# A minibinder for a Nocardia STAS domain-containing protein

The target is a STAS domain-containing protein from Nocardia.

Target sequence: MSTHFAAYPAGRPADRDGPEHGERVDLSTMPGARIIQFAVSHPRGDVTLIVVAGEIDLCTAPRLRDMLLRAYGSRVSTMVVDLSPVTFFAAAGLTTLIEAQAAAEQAAGRMVLITTVRCVDRVIEITGLSTTFRRVGSLAAALAETATGCEAGV

Starting binder sequence: SEEEIRRKLEEIAKKFAGKRMSAEDAKKEILEALEDIKKEKGVLVDIEENEPGTQILVIGENFLVDFRLAPLEGGMAEIQVNPLMLFLRRRRRR

Predicted complex (target, then binder):
């Protein structure tokens, strides 16, 4: 198993400005800096898997939103978002997932969440959103679900 | 009334958003400010203590507010408040 995540810190654009240490360095100077990281892969031609690691809060949610909203603009019919490596999940994460779900539906695509950790499960459940998202417990389950739906290679 | 609860939550959010204070004081003061709201029917106040900070959720039938006490050095925290989110996600009533 290779855990090569592309680091995507909230204050570090791939190019930016800054070179400068950007003024976004505020997260990098705090104890326990809040970093969100993504690993993107295509386990099947019609599926994009996005693995999200780190903390999802008001500061990092814009990076998550940008990542998820860009995914539905491709030829991919299913986006699988694996939240298993998430260590903190704030309400901004819910807002982002609701927006991404709506965007997927508008593009006639599908978003499936892998939710295996308490910090994510708790927030989704206590807010009454358990059935709003299509949730599964593993990548294997996500792939099986999409294969039996209408993603059987057509 | 629900409108009154939302107005009160907005006032509390404005009072604390961005404020820096000890994490323990922040938790105490936010919970004290929520005392009346927490007694309202259909409102749940949930607290989760996490390594990256304390999370206080205020959940009603059609709203959510999230207060995060983001840790700083020396036991201090910066209070992050996610905006009041309005939604109708509780389809089943008790």
């Amino acid at each position: 198993m290779s855990t090569h995540f592309a680091a995507y810190p909230a204050g570090r654009p791939a190019d930016r400005d800054g070179p400068e240490h950007g003024e976004r360095v505020d997260l990098s100077t705090m104890p326990g800096a809040r970093i969100i990281q993504f690993a993107v892969s295509h386990p099947r031609g019609d599926v994009t898997l996005i693995v999200v690691a780190g903390e999802i809060d008001l500061c990092t949610a814009p990076r998550l939103r940008d990542m998820l909203l860009r995914a539905y603009g491709s030829r991919v019919s299913t986006m699988v978002v694996d939240l298993s490596p998430v260590t903190f999940f704030a309400a901004a994460g819910l807002t982002t997932l609701i927006e991404a779900q709506a965007a997927a539906e508008q593009a006639a695509g599908r978003m499936v969440l892998i939710t295996t950790v308490r910090c994510v499960d708790r927030v989704i459940e206590i807010t009454g959103l358990s059935t709003t998202f299509r949730r599964v417990g593993s990548l294997a389950a996500a792939l099986a679900e999409t294969a039996t739906g209408c993603e059987a290679g057509v | 009334s629900e409108e009154e609860i939302r107005r009160k939550l907005e006032e509390i959010a404005k009072k604390f958003a961005g404020k820096r204070m000890s994490a323990e004081d922040a938790k105490k003061e936010i919970l004290e400010a929520l005392e009346d709201i927490k007694k309202e029917k259909g409102v749940l106040v949930d607290i989760e203590e996490n390594e990256p900070g304390t999370q206080i959720l205020v959940i009603g039938e059609n709203f959510l507010v999230d207060f995060r006490l983001a840790p700083l050095e020396g036991g201090m925290a910066e209070i992050q408040v996610n905006p009041l989110m309005l939604f109708l996600r509780r389809r089943r009533r008790r």

All structures and binding effects described here are computed, not measured.

## The strand facing target R118 and R122

Trial 1. Do the substitutions E48D and R89L improve or worsen binding to the target?

Prediction: They improve it. On the binder's second strand, the shorter D48 keeps the salt bridges that E48 makes with target R118 and R122. In the third helix, position 89 only grazes the target with either side chain. Binder Q55 gains a hydrogen bond to target R122, but neither substitution can be credited alone. This variant becomes the template, the design on which further trials build.

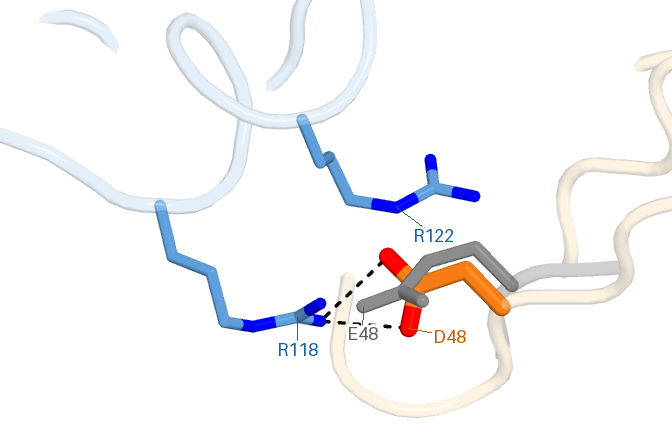
E48D beside target R118 and R122, with the old side chain in gray, the new one in orange and target residues in blue. Throughout, dashed lines are the polar contacts of just the one model drawn; some don't hold up in repeat predictions, and the text doesn't count them.

Trial 2. Is the variant with D48Y and D66S a poorer binder than the template?

Prediction: Yes, far poorer, and it has no reliable bound position. Tyrosine removes the charge that pairs with target R118 and R122. On the fourth strand, serine replaces an aspartate that touches target A90 and hydrogen-bonds to the A91 backbone. Either loss could matter, and the template stays.

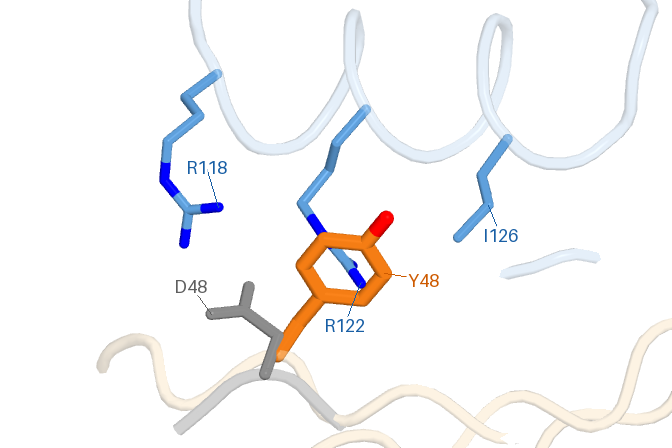
D48Y near target R118, R122 and I126, with the variant laid onto the earlier design's pose.

## The face over target F88 and A91

Trial 3. Would you expect E51D, D66Y, R68K and L88M to loosen the binder's hold?

Prediction: Yes, severely. The variant cannot be placed with confidence, so its contacts are unknown. In the template, loop residue E51 pairs with target R118, fourth-strand R68 pairs with target E55 and D57, and helical L88 makes no lasting contact. Tyrosine at 66 may crowd target A90 and A91, though it is not tested alone. All four are dropped.

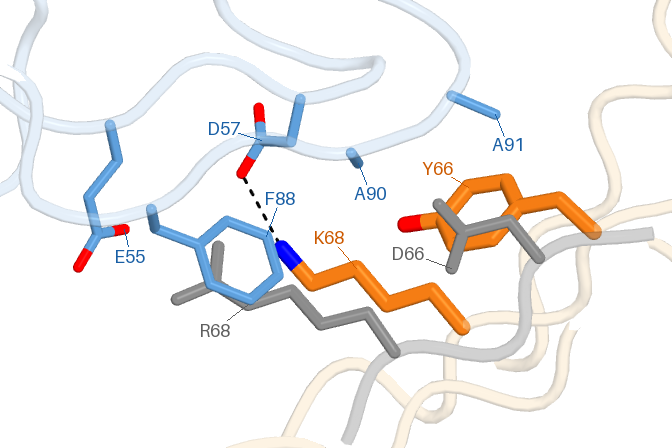
R68K and D66Y with target E55, D57, F88, A90 and A91.

Trial 4. Does the R68W variant gain or lose affinity?

Prediction: Neither; affinity is about the same. Tryptophan gives up the salt bridges to target E55 and D57 but lies against D57 and F88, while binder Q80 gains a hydrogen bond to the target's L58 backbone. Broad ring contact may compensate for the lost charge. The template keeps R68.

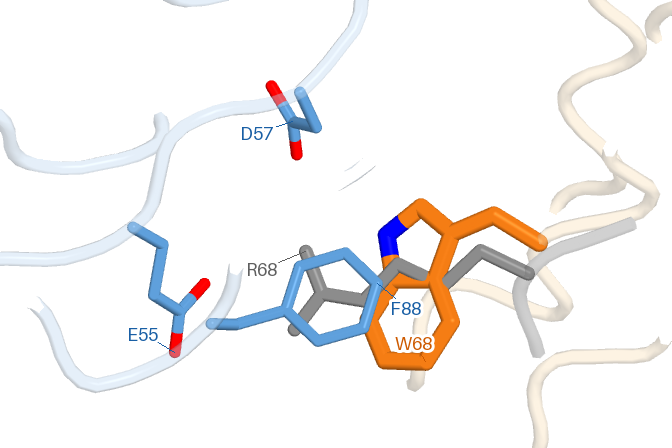
R68W with target E55, D57 and F88.

Trial 5. Do D66E and R92Y strengthen or weaken binding?

Prediction: They strengthen it. E66 retains the contacts with target A90 and A91, including the backbone hydrogen bond. In the binder's third helix, R92 only brushes target L129, whereas Y92 rests against I98 and A102. A ring plausibly suits that nonpolar patch better than a charge, though the two effects are not separated. Both enter the template.

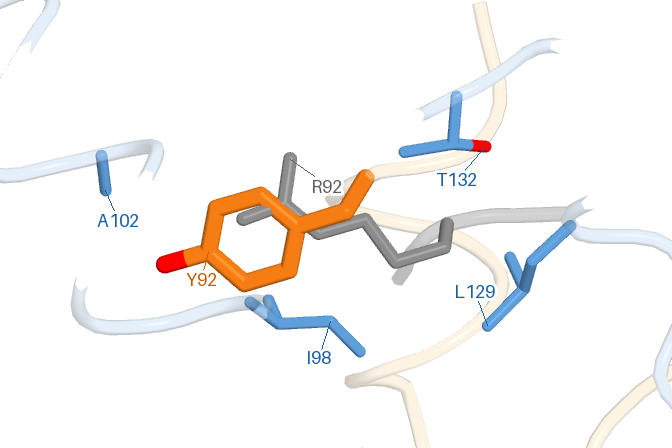
R92Y with target I98, A102, L129 and T132.

Trial 6. Is the variant with E51K and R68K a poorer binder?

Prediction: Yes, it is poorer. K68 preserves the salt bridges to target E55 and D57 and the contact with F88. Position 51 goes from skimming target T87 to touching F88. These contacts do not explain the decline, and the template is unchanged.

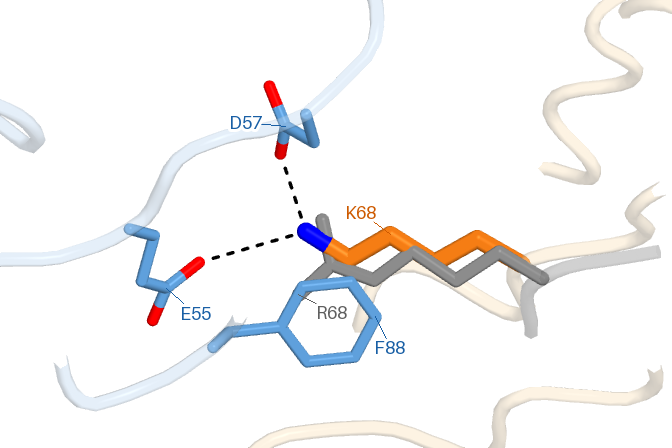
R68K with target E55, D57 and F88.

Trial 7. Would you expect E66H to loosen the hold?

Prediction: Yes, greatly. Histidine touches target F88 and A90 but loses A91 and its backbone hydrogen bond. Binder P52 also loses its contacts, and binder Q55 its bond to the target's F89 backbone. A carboxylate is a good acceptor for a backbone NH, and this single substitution suggests that a histidine ring is a poor replacement here. E66 stays.

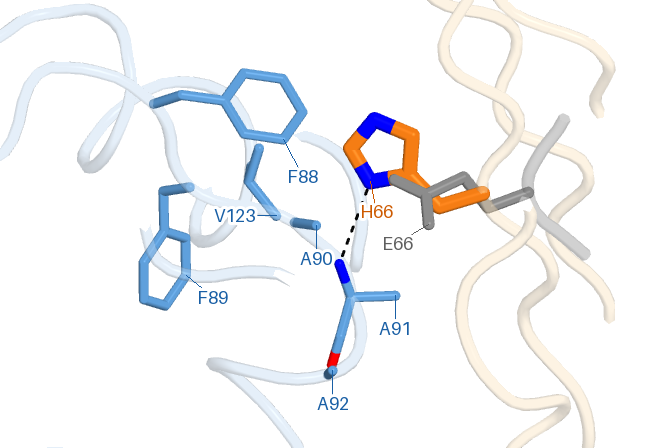
E66H with target F88, F89, A90, A91, A92 and V123.

## The surrounding strands, loops and helix

Trial 8. Does the variant with L57E and N82E gain or lose affinity?

Prediction: It loses a great deal. On the third strand, L57 only grazes target I126; glutamate contacts it and forms a salt bridge with R122. Loop residue 82 presses closer to target L58, A91 and A92, hydrogen-bonding to the A92 backbone, while binder L44 loses target I126. Burying charges beside nonpolar groups may cost more than the new bonds repay. Neither is kept.

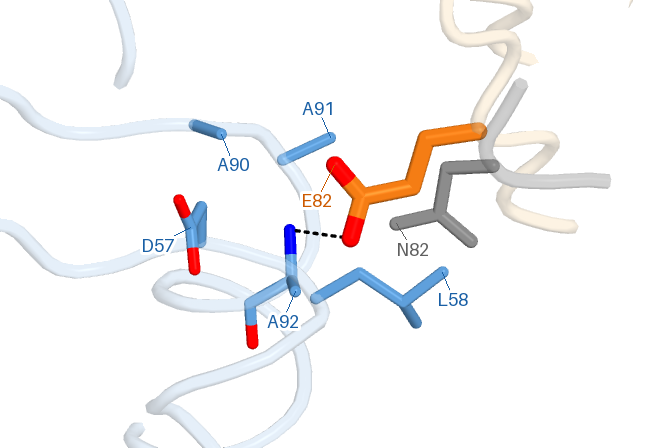
N82E with target D57, L58, A90, A91 and A92.

Trial 9. Do R68V and R93N improve or worsen binding?

Prediction: They worsen it. Valine still touches target F88 but loses the salt bridges to E55 and D57, although binder Q80 now bonds to D57. Helical position 93 remains peripheral. Valine may be too small to offset the lost charge as tryptophan seems to. The template stands.

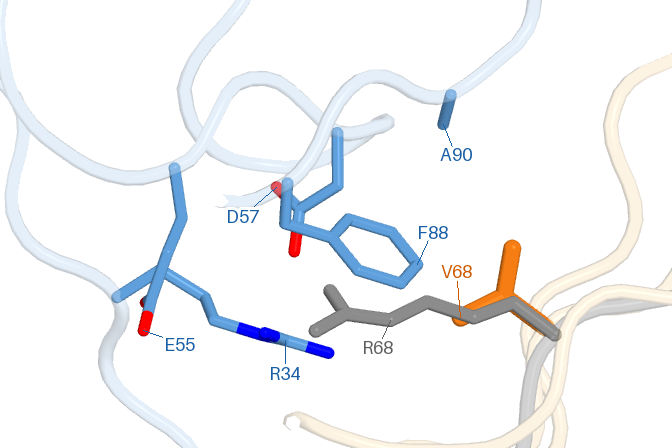
R68V with target R34, E55, D57, F88 and A90.

Trial 10. Is the variant with P52N, Q55R, N82M and R93Q a poorer binder?

Prediction: Yes, much poorer. On the third strand, R55 touches target F88 and V123 but lacks glutamine's hydrogen bonds to the F89 backbone and R122. Binder D48 also loses its salt bridge to R122, and loop residue 52 no longer reaches target E55. M82 gains contact with target L58 and A92, and Q93 bonds to T132. A positive charge near target R122 may be unfavorable, but the cause is not isolated. All four are discarded.

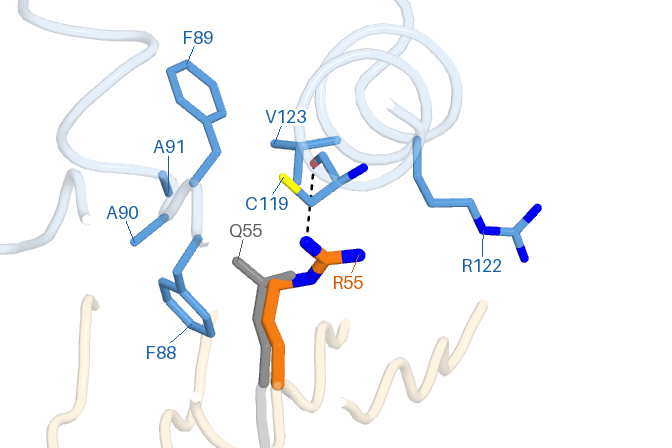
Q55R with target F88, F89, A90, A91, C119, R122 and V123.

Trial 11. Would you expect Q80H and Y92L to loosen the hold?

Prediction: No, the hold is essentially unchanged. Position 80, on the fifth strand, is marginal with either residue. L92 keeps target I98, exchanges A102 for L129 and makes a backbone hydrogen bond with T132. This patch seems to accept either hydrophobic side chain. The template retains Q80 and Y92.

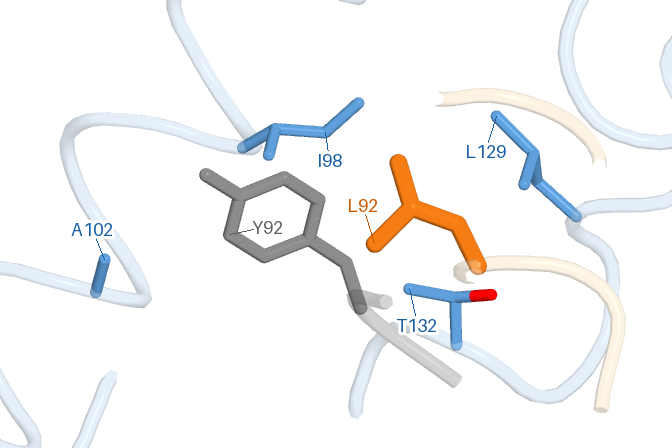
Y92L with target I98, A102, L129 and T132.

## The sheet spanning target F88 and R122

Trial 12. Does the variant with P52A, Q55H, R68W and L84M gain or lose affinity?

Prediction: It gains affinity, and the binder shifts position. H55 keeps target F88 and bonds to R122, now through a backbone hydrogen bond as well. W68 trades salt bridges for broad contact with target R34, E55, D57 and F88. In the loops, A52 keeps target F88 but loses E55, and M84 newly reaches A91. Binder D46 adds a backbone hydrogen bond with target R122 as D48 loses its salt bridge there. Since R68W alone is neutral in trial 4, the gain probably depends on its companions or the new fit. All four join the template.

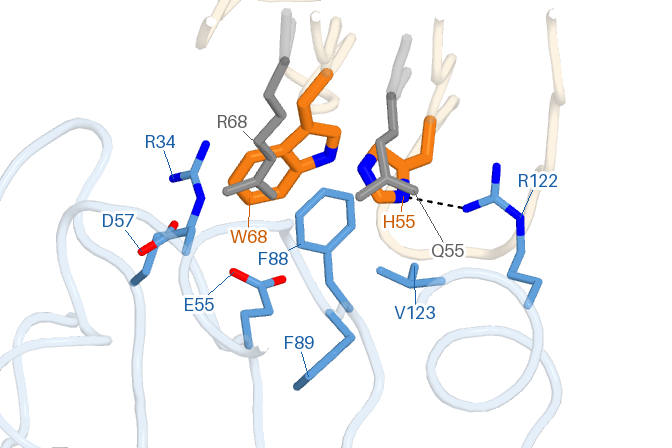
Q55H and R68W with target R34, E55, D57, F88, F89, R122 and V123.

Trial 13. Do D48V and E66F strengthen or weaken binding?

Prediction: They weaken it sharply, leaving no dependable bound arrangement. Valine removes the acid beside target R122, and phenylalanine's ring cannot accept E66's hydrogen bond from the target's A91 backbone. The result echoes trial 2, which also removes both acids. The template keeps them.

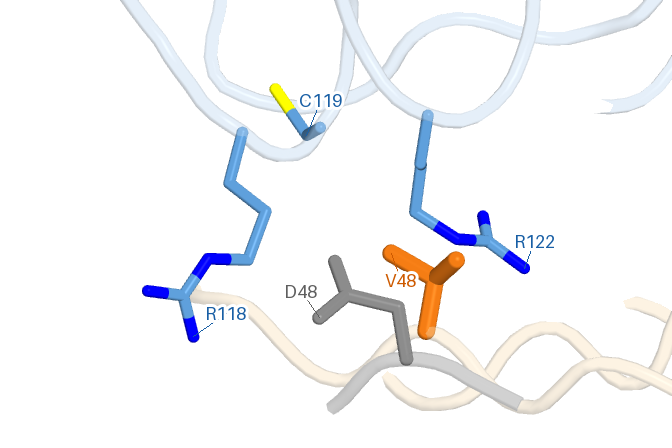
D48V near target R118, C119 and R122, with the variant laid onto the earlier design's pose.

Trial 14. Is the L57I variant a poorer binder?

Prediction: No, it is a better one. Isoleucine keeps contact with target R122 and exchanges V123 for I126. The binder shifts again: E66 regains contact with target A91 and Q80 bonds to R34, while M84 loses A91. Isoleucine's branching near the backbone suits a strand and may seat it better against the target helix. I57 is carried forward.

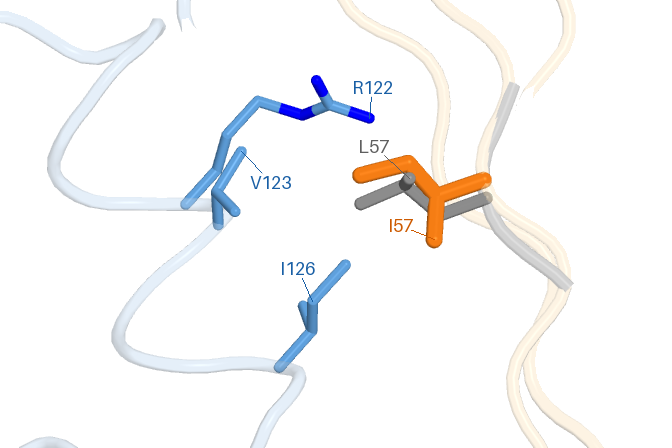
L57I with target R122, V123 and I126.

Trial 15. Would you expect D48Q, A52N, H55Y and W68Y to loosen the hold?

Prediction: Yes, drastically. The binder moves, and Q48 leaves target R118 and R122 for F88 and the F89 backbone. N52 bonds to target E55 and D57, Y55 bonds to D57 instead of R122, and Y68 has no consistent partner. Binder D46 and I57 lose interactions with R122 too. The new bonds apparently cannot replace those around the target's arginines, and the template stays.

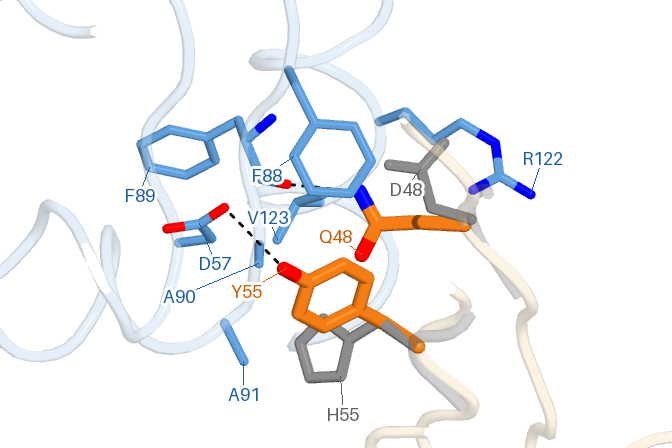
H55Y and D48Q with target D57, F88, F89, A90, A91, R122 and V123, with the old binder laid onto the new pose.

Trial 16. Does the W68Y variant gain or lose affinity?

Prediction: It loses heavily, and no trustworthy placement emerges. Tyrosine's smaller ring may fail to span target R34, E55, D57 and F88 as tryptophan does. This substitution alone could account for the decline in trial 15. W68 remains.

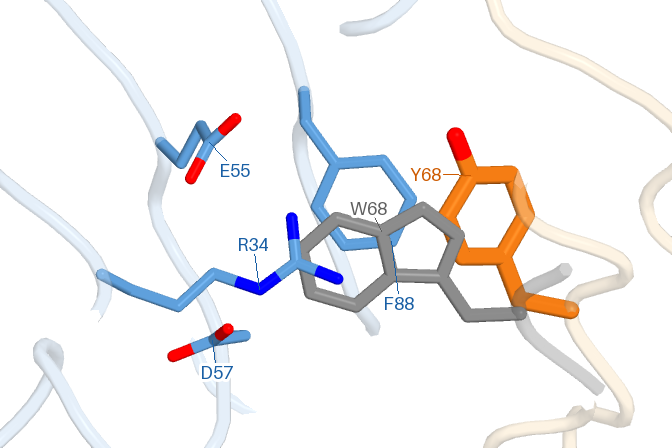
W68Y with target R34, E55, D57 and F88.

## The whole interface

The best design comes from trial 14 and carries E48D, P52A, Q55H, L57I, D66E, R68W, L84M, R89L and R92Y. It is predicted to bind far better than the starting design, with a confidently modelled interface.

Final binder sequence: SEEEIRRKLEEIAKKFAGKRMSAEDAKKEILEALEDIKKEKGVLVDIDENEAGTHIIVIGENFLVEFWLAPLEGGMAEIQVNPMMLFLLRRYRR

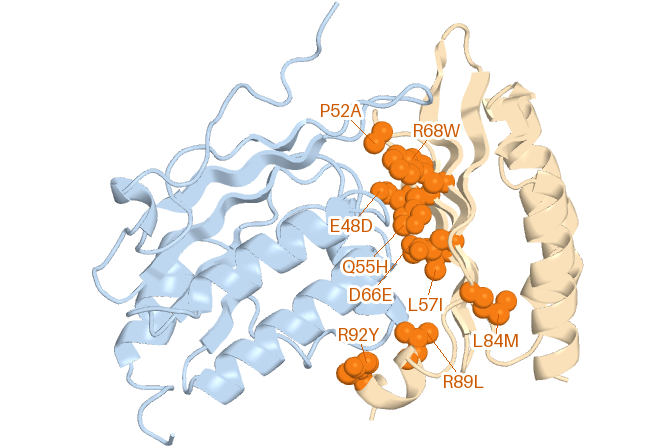
The final complex, with the target in pale blue, the binder in pale orange and side chains that differ from the start as orange spheres.

Around target R118 and R122, the predictions favor acids at binder positions 46 and 48, with a hydrogen-bonding residue such as histidine at 55. Beside target I126, they favor nonpolar side chains: L44, I59 and isoleucine at 57. They also favor an acid at 66 for the target's A91 backbone, tryptophan at 68 over target F88 in the final arrangement, and tyrosine or leucine at 92 against target I98.

The clearest changes to avoid, each tested alone, are histidine at 66 and tyrosine in place of W68. Evidence from combined substitutions also argues against other rings at 66, removing the acid at 48, arginine at 55, and glutamates at 57 and 82.